# Design review: a nanobody against holo-[acyl-carrier-protein] synthase

The target is holo-[acyl-carrier-protein] synthase from Chloroflexota.

Target sequence: MLSVGVDLTEIPRIRRALDRWGERFLRRIYTPAEVAYCRGRVPELAARFAAKEAISKALGTGLVGVSWVEMEVLADHRGKPLVALHGRALARARELGLDEWAISLTHTDATAAAFVVAMGSSQETRPGQP

Starting nanobody, numbered sequentially along the chain: QVQLVETGGGLVQAGGSLRLSCVASGGTSNIYFTGWFRQAPGKERDFVAGILLRNGNAYYQDSVKGRFTISRDNAKNTVYLQMNSLKPEDTAVYYCKAYVLRGSRGTGVEDVWGRGTLVTVSS

Every structure and effect on binding described here is a computational prediction, not a measurement.

## 1. p.Asn57Asp

The p.Asn57Asp design has much weaker predicted binding than the baseline, the starting nanobody. Binder Asn57, in CDR2, rests against Ala36 in a target helix. Aspartate keeps the shape but adds a charge, which may be costly beside a methyl group. The variant cannot be placed reliably, so its contacts are unknown.

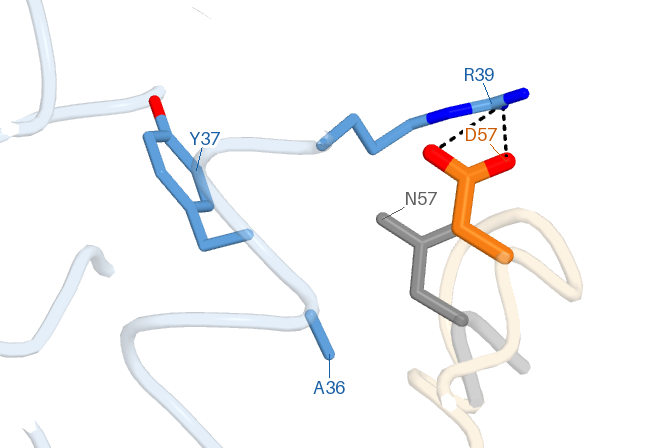
The p.Asn57Asp edit, with the old side chain gray, the new one orange, and target Ala36, Tyr37 and Arg39 blue. These views use one predicted model apiece and draw its polar contacts as dashes; the discussion ignores those that don't recur across predictions.

## 2. p.Arg105Asn

The binder bearing p.Arg105Asn is predicted to engage the target less tightly than the baseline does. In CDR3, Arg105 forms a salt bridge with target Glu100. Asparagine instead hydrogen-bonds to the backbone of target Asp99, probably a poor exchange for the charge pair. Binder Tyr32 also trades target Glu72 for Ala75.

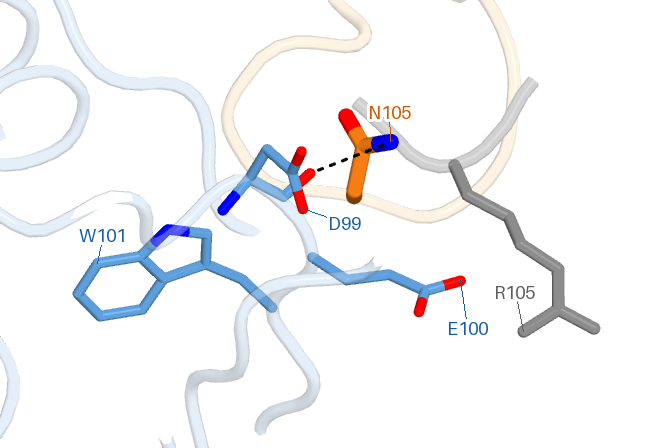
The p.Arg105Asn edit with target Asp99, Glu100 and Trp101.

## 3. p.Phe33Ser

Computed affinity after p.Phe33Ser stands far below that of the baseline. The CDR1 residue Phe33 covers target Pro32 and Ala33, a nonpolar helical patch well suited to an aromatic ring. Serine is likely too small to replace that surface, and no dependable binding arrangement emerges.

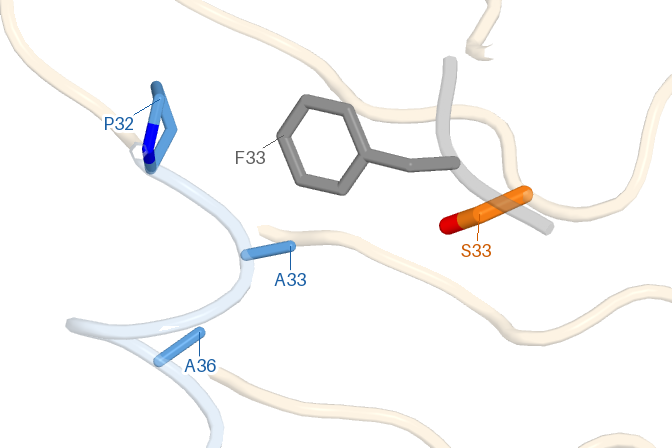
The p.Phe33Ser edit with target Pro32, Ala33 and Ala36.

## 4. p.Arg105Ile

By the model's reckoning, p.Arg105Ile makes a much weaker binder than the baseline. Isoleucine is branched and uncharged, so it cannot reproduce arginine's salt bridge to target Glu100, and it also lacks asparagine's ability to make side-chain hydrogen bonds. That may explain the larger loss, though the complex is too uncertain to inspect.

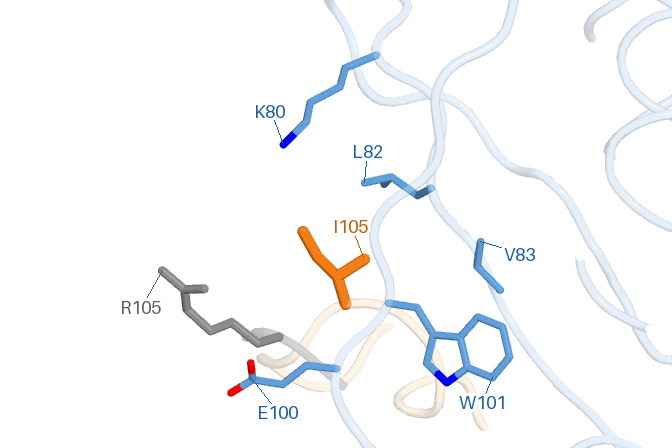
The p.Arg105Ile edit with target Leu82, Val83, Glu100 and Trp101.

## 5. p.Asp111Ser

With p.Asp111Ser, modelled binding is weaker than the baseline's. Binder Asp111, in CDR3, only grazes target His86, and serine makes no lasting contact. The nanobody shifts, separating its Tyr32 from target Glu72 and its Leu52 from target Ala33. The aspartate may therefore help position the binder.

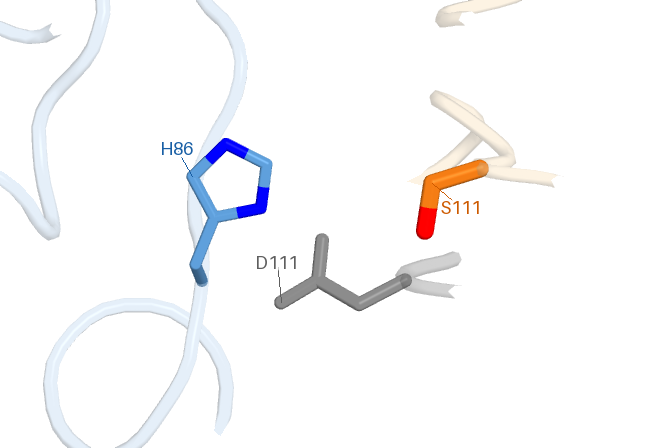
The p.Asp111Ser edit with target His86.

## 6. p.Phe33Leu

The p.Phe33Leu design is expected to hold the target far less tightly than the baseline does. Leucine preserves hydrophobicity opposite target Pro32 and Ala33, yet the model finds no convincing placement. The broad, flat face of phenylalanine probably matters, since aromatic rings stack well against proline.

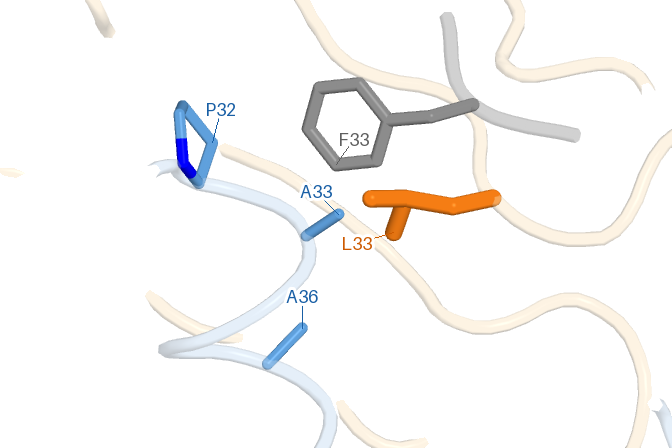
The p.Phe33Leu edit with target Pro32, Ala33 and Ala36.

## 7. p.Asn57Gln

Predicted affinity after p.Asn57Gln falls far below the baseline's. Glutamine retains the amide but adds a methylene group, and the resulting complex is poorly defined. Together with the aspartate result, this suggests that the site beside target Ala36 is sensitive to both length and charge.

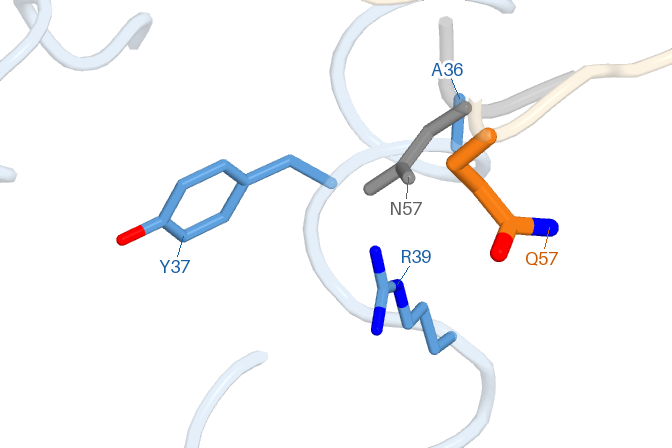
The p.Asn57Gln edit with target Ala36, Tyr37 and Arg39.

## 8. p.Asn55Asp

The model rates p.Asn55Asp a much stronger binder than the baseline, and the edit is carried forward. Neither asparagine nor aspartate at this CDR2 position keeps a contact with the target. Elsewhere, binder Tyr99 now meets target His86, and binder Arg105 gains a hydrogen bond to target Ser121. The aspartate might steady its own loop, but the contacts do not establish why the gain is so large.

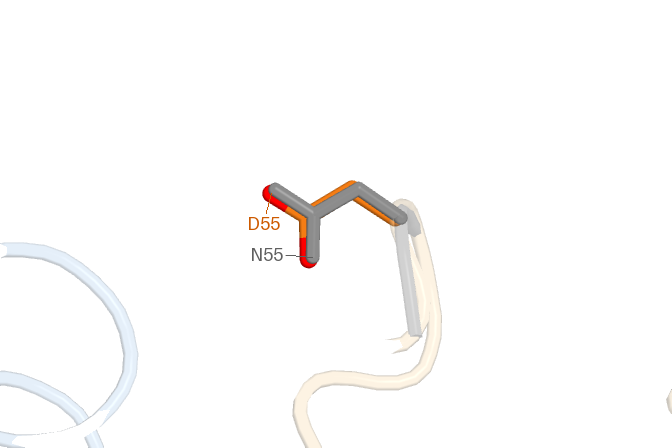
The p.Asn55Asp edit, with no target residue near enough to draw.

## 9. p.Asn57Asp

Added to the new baseline, p.Asn57Asp gives much weaker predicted binding. Binder residue 57 leaves target Ala36 and forms a salt bridge with Arg39, in a target loop. Meanwhile, binder Leu52 loses target Ala33, and binder Tyr99 moves from target His86 to Glu72. The new charge pair apparently cannot repay the disturbed packing.

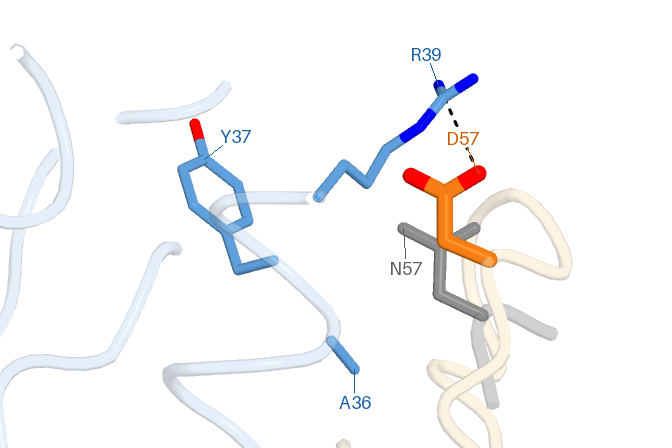
The p.Asn57Asp edit with target Ala36, Tyr37 and Arg39.

## 10. p.Leu52Asp

The binder bearing p.Leu52Asp is modelled as engaging the target far less tightly than the baseline does. In CDR2, Leu52 nestles against target Ala33, Ala36 and Tyr37, and aspartate maintains none of these contacts. A carboxylate prefers water and likely makes a poor partner for this largely nonpolar helix face.

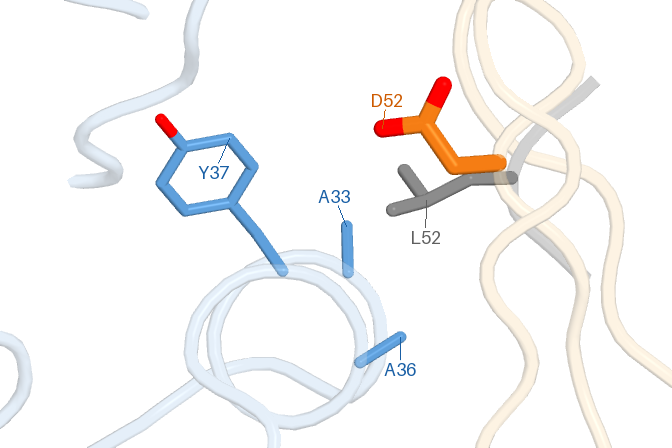
The p.Leu52Asp edit with target Ala33, Ala36 and Tyr37.

## 11. p.Tyr32Ile

Expected affinity after p.Tyr32Ile stands below that of the baseline. The CDR1 residue Tyr32 lies against Glu72 and Leu74 on a target strand and hydrogen-bonds to the glutamate. Isoleucine keeps target Leu74 and reaches His77, but has no hydroxyl for that bond. The nanobody shifts, and its Asp46 loses a salt bridge to target Arg27. New hydrogen bonds to target His77 and Ala36 apparently do not compensate.

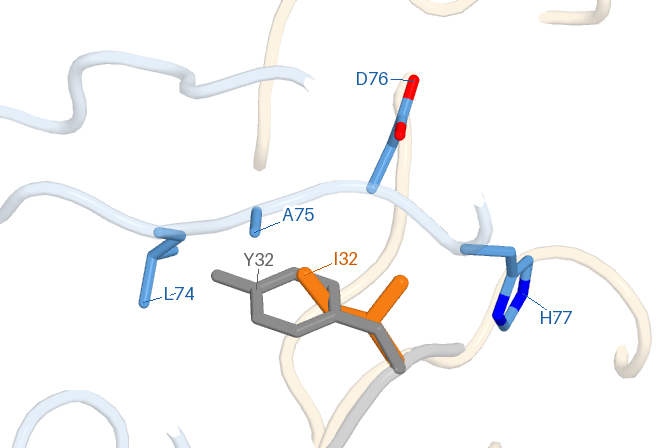
The p.Tyr32Ile edit with target Leu74, Ala75, Asp76 and His77, the old binder overlaid on the new pose.

## 12. p.Leu52Lys

By the model's reckoning, p.Leu52Lys makes a far weaker binder than the baseline. Lysine introduces a long, charged side chain where leucine meets target Ala33, Ala36 and Tyr37, and no trustworthy complex results. With both charges disfavored, the likely requirement is nonpolar packing.

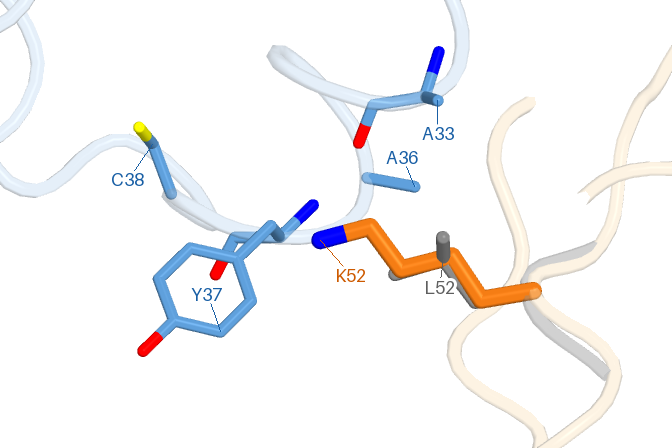
The p.Leu52Lys edit with target Ala33, Ala36, Tyr37 and Cys38, the variant overlaid on the earlier pose.

## 13. p.Phe33Leu

With Asp55 now in the binder, p.Phe33Leu again gives much weaker computed binding than the baseline. The ring over target Pro32 and Ala33 is gone, and the nanobody's placement is once more uncertain. Whatever Asp55 contributes does not seem to relax the preference for phenylalanine.

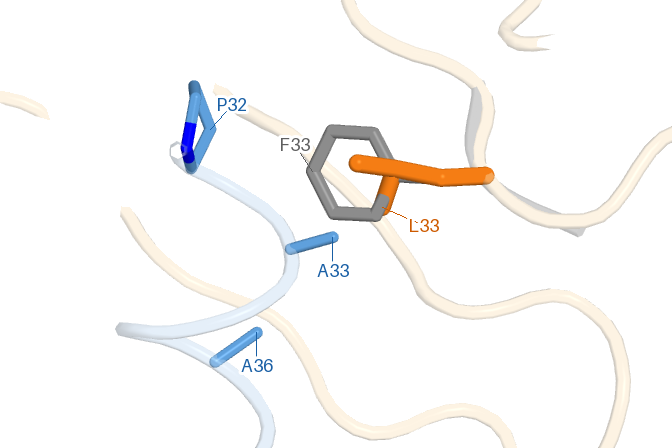
The p.Phe33Leu edit with target Pro32, Ala33 and Ala36, the variant overlaid on the earlier pose.

## 14. p.Tyr59Pro

The p.Tyr59Pro design is predicted to bind far less tightly than the baseline. Binder Tyr59, in CDR2, spans target Pro32, Val35 and Ala36, whereas proline misses Val35. The salt bridge from binder Asp46 to target Arg27 also disappears, as does packing against target His77 and His86. Proline is smaller and restricts the backbone, and either property could contribute.

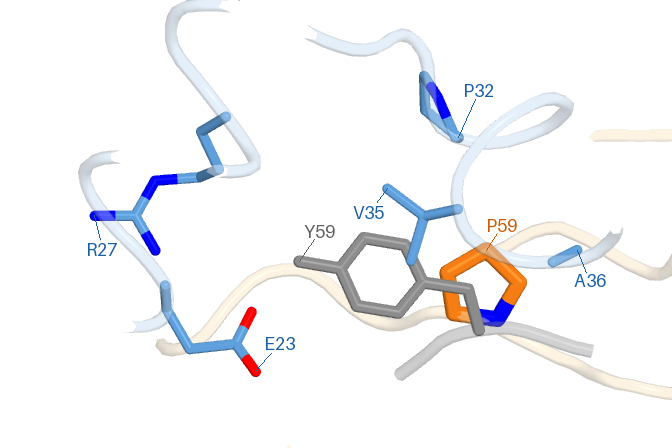
The p.Tyr59Pro edit with target Arg27, Pro32, Val35 and Ala36.

## 15. p.Arg105Asn

Modelled affinity after p.Arg105Asn stands far below that of the current baseline. Binder Arg105 pairs with target Glu100 and hydrogen-bonds to target Ser121, while asparagine this time finds no stable partner. Binder Asn57 gains a hydrogen bond to target Arg39, but the loss of arginine's reach and charge appears to dominate.

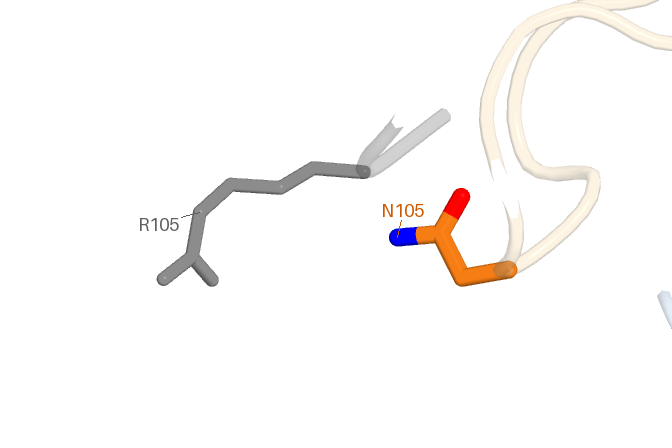
The p.Arg105Asn edit, the old binder overlaid on the new pose, with no target residue near enough to draw.

## 16. p.Val109Tyr

The model judges p.Val109Tyr a much weaker binder than the baseline. In CDR3, Val109 lies along target Ala84, Leu85 and His86, pairing backbone to backbone with Leu85. Tyrosine reaches target Leu74 but gives up that pairing. Binder Tyr32 also loses target Glu72, and binder Asp46 its bridge to target Arg27, although CDR2 gains hydrogen bonds. The bulky ring probably disrupts a close fit along the strand.

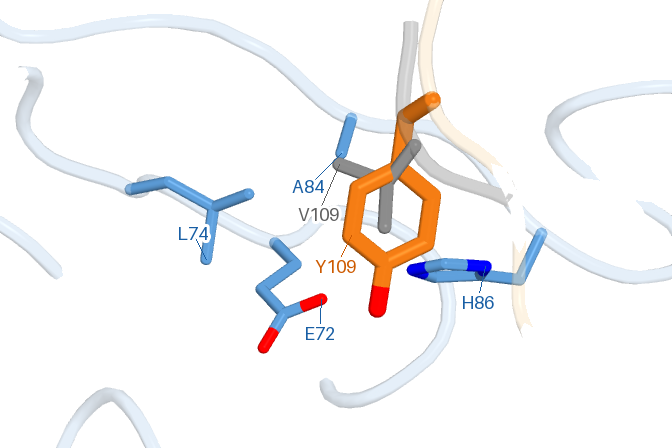
The p.Val109Tyr edit with target Glu72, Leu74, Ala84 and His86, the old binder overlaid on the new pose.

## 17. p.Ala58Thr

With p.Ala58Thr, predicted binding is stronger than the baseline's, and the edit is kept. Both alanine and threonine at this CDR2 position only brush target Ala36. Neighboring binder Asn57 gains a hydrogen bond to the Ala36 backbone and binder Tyr99 reaches target Ala33, while binder Arg105 loses its bond to target Ser121. Threonine favors extended backbones and may help indirectly by aligning its neighbors.

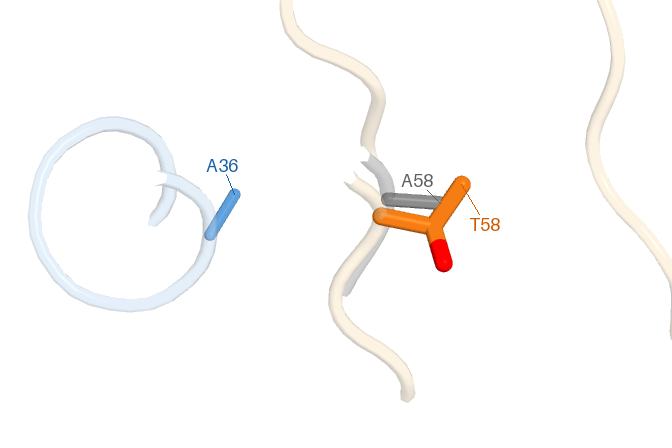
The p.Ala58Thr edit with target Ala36.

## What the predictions favor

The best design is p.Asn55Asp + p.Ala58Thr, with a confidently modelled interface and much stronger predicted binding than the starting nanobody.

Final sequence: QVQLVETGGGLVQAGGSLRLSCVASGGTSNIYFTGWFRQAPGKERDFVAGILLRDGNTYYQDSVKGRFTISRDNAKNTVYLQMNSLKPEDTAVYYCKAYVLRGSRGTGVEDVWGRGTLVTVSS

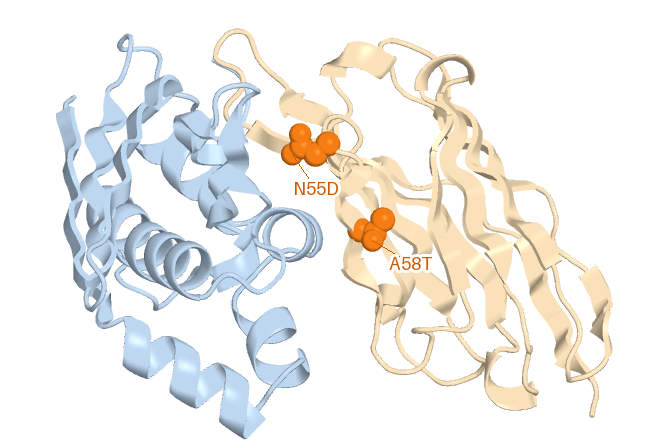
The final complex, with the target pale blue, the binder pale orange and the p.Asn55Asp + p.Ala58Thr side chains as orange spheres.

Against the target helix from Pro32 to Tyr37, the predictions favor a largely nonpolar binder surface: aromatic Phe33 and Tyr59 and aliphatic Leu52, edged by the short, neutral amide of Asn57. Framework Phe47 adds to this patch, and framework Asp46 pairs with target Arg27, though neither is tested by an edit.

Along the target strands, they favor binder Tyr32 for its hydrogen bond to target Glu72, and a long, positive Arg105 opposite target Glu100. Binder Thr107 and a compact Val109 pair with the backbone of target Leu85, while binder Asp111 hydrogen-bonds to target His86.

The edits to avoid put a charge at binder position 52, an acid or extra length at 57, or bulk at 109, or they remove the rings at 32, 33 and 59 or the charges at 105 and 111. The predictions favor keeping those residues and adding aspartate at 55 and threonine at 58, CDR2 positions with little or no direct contact with the target.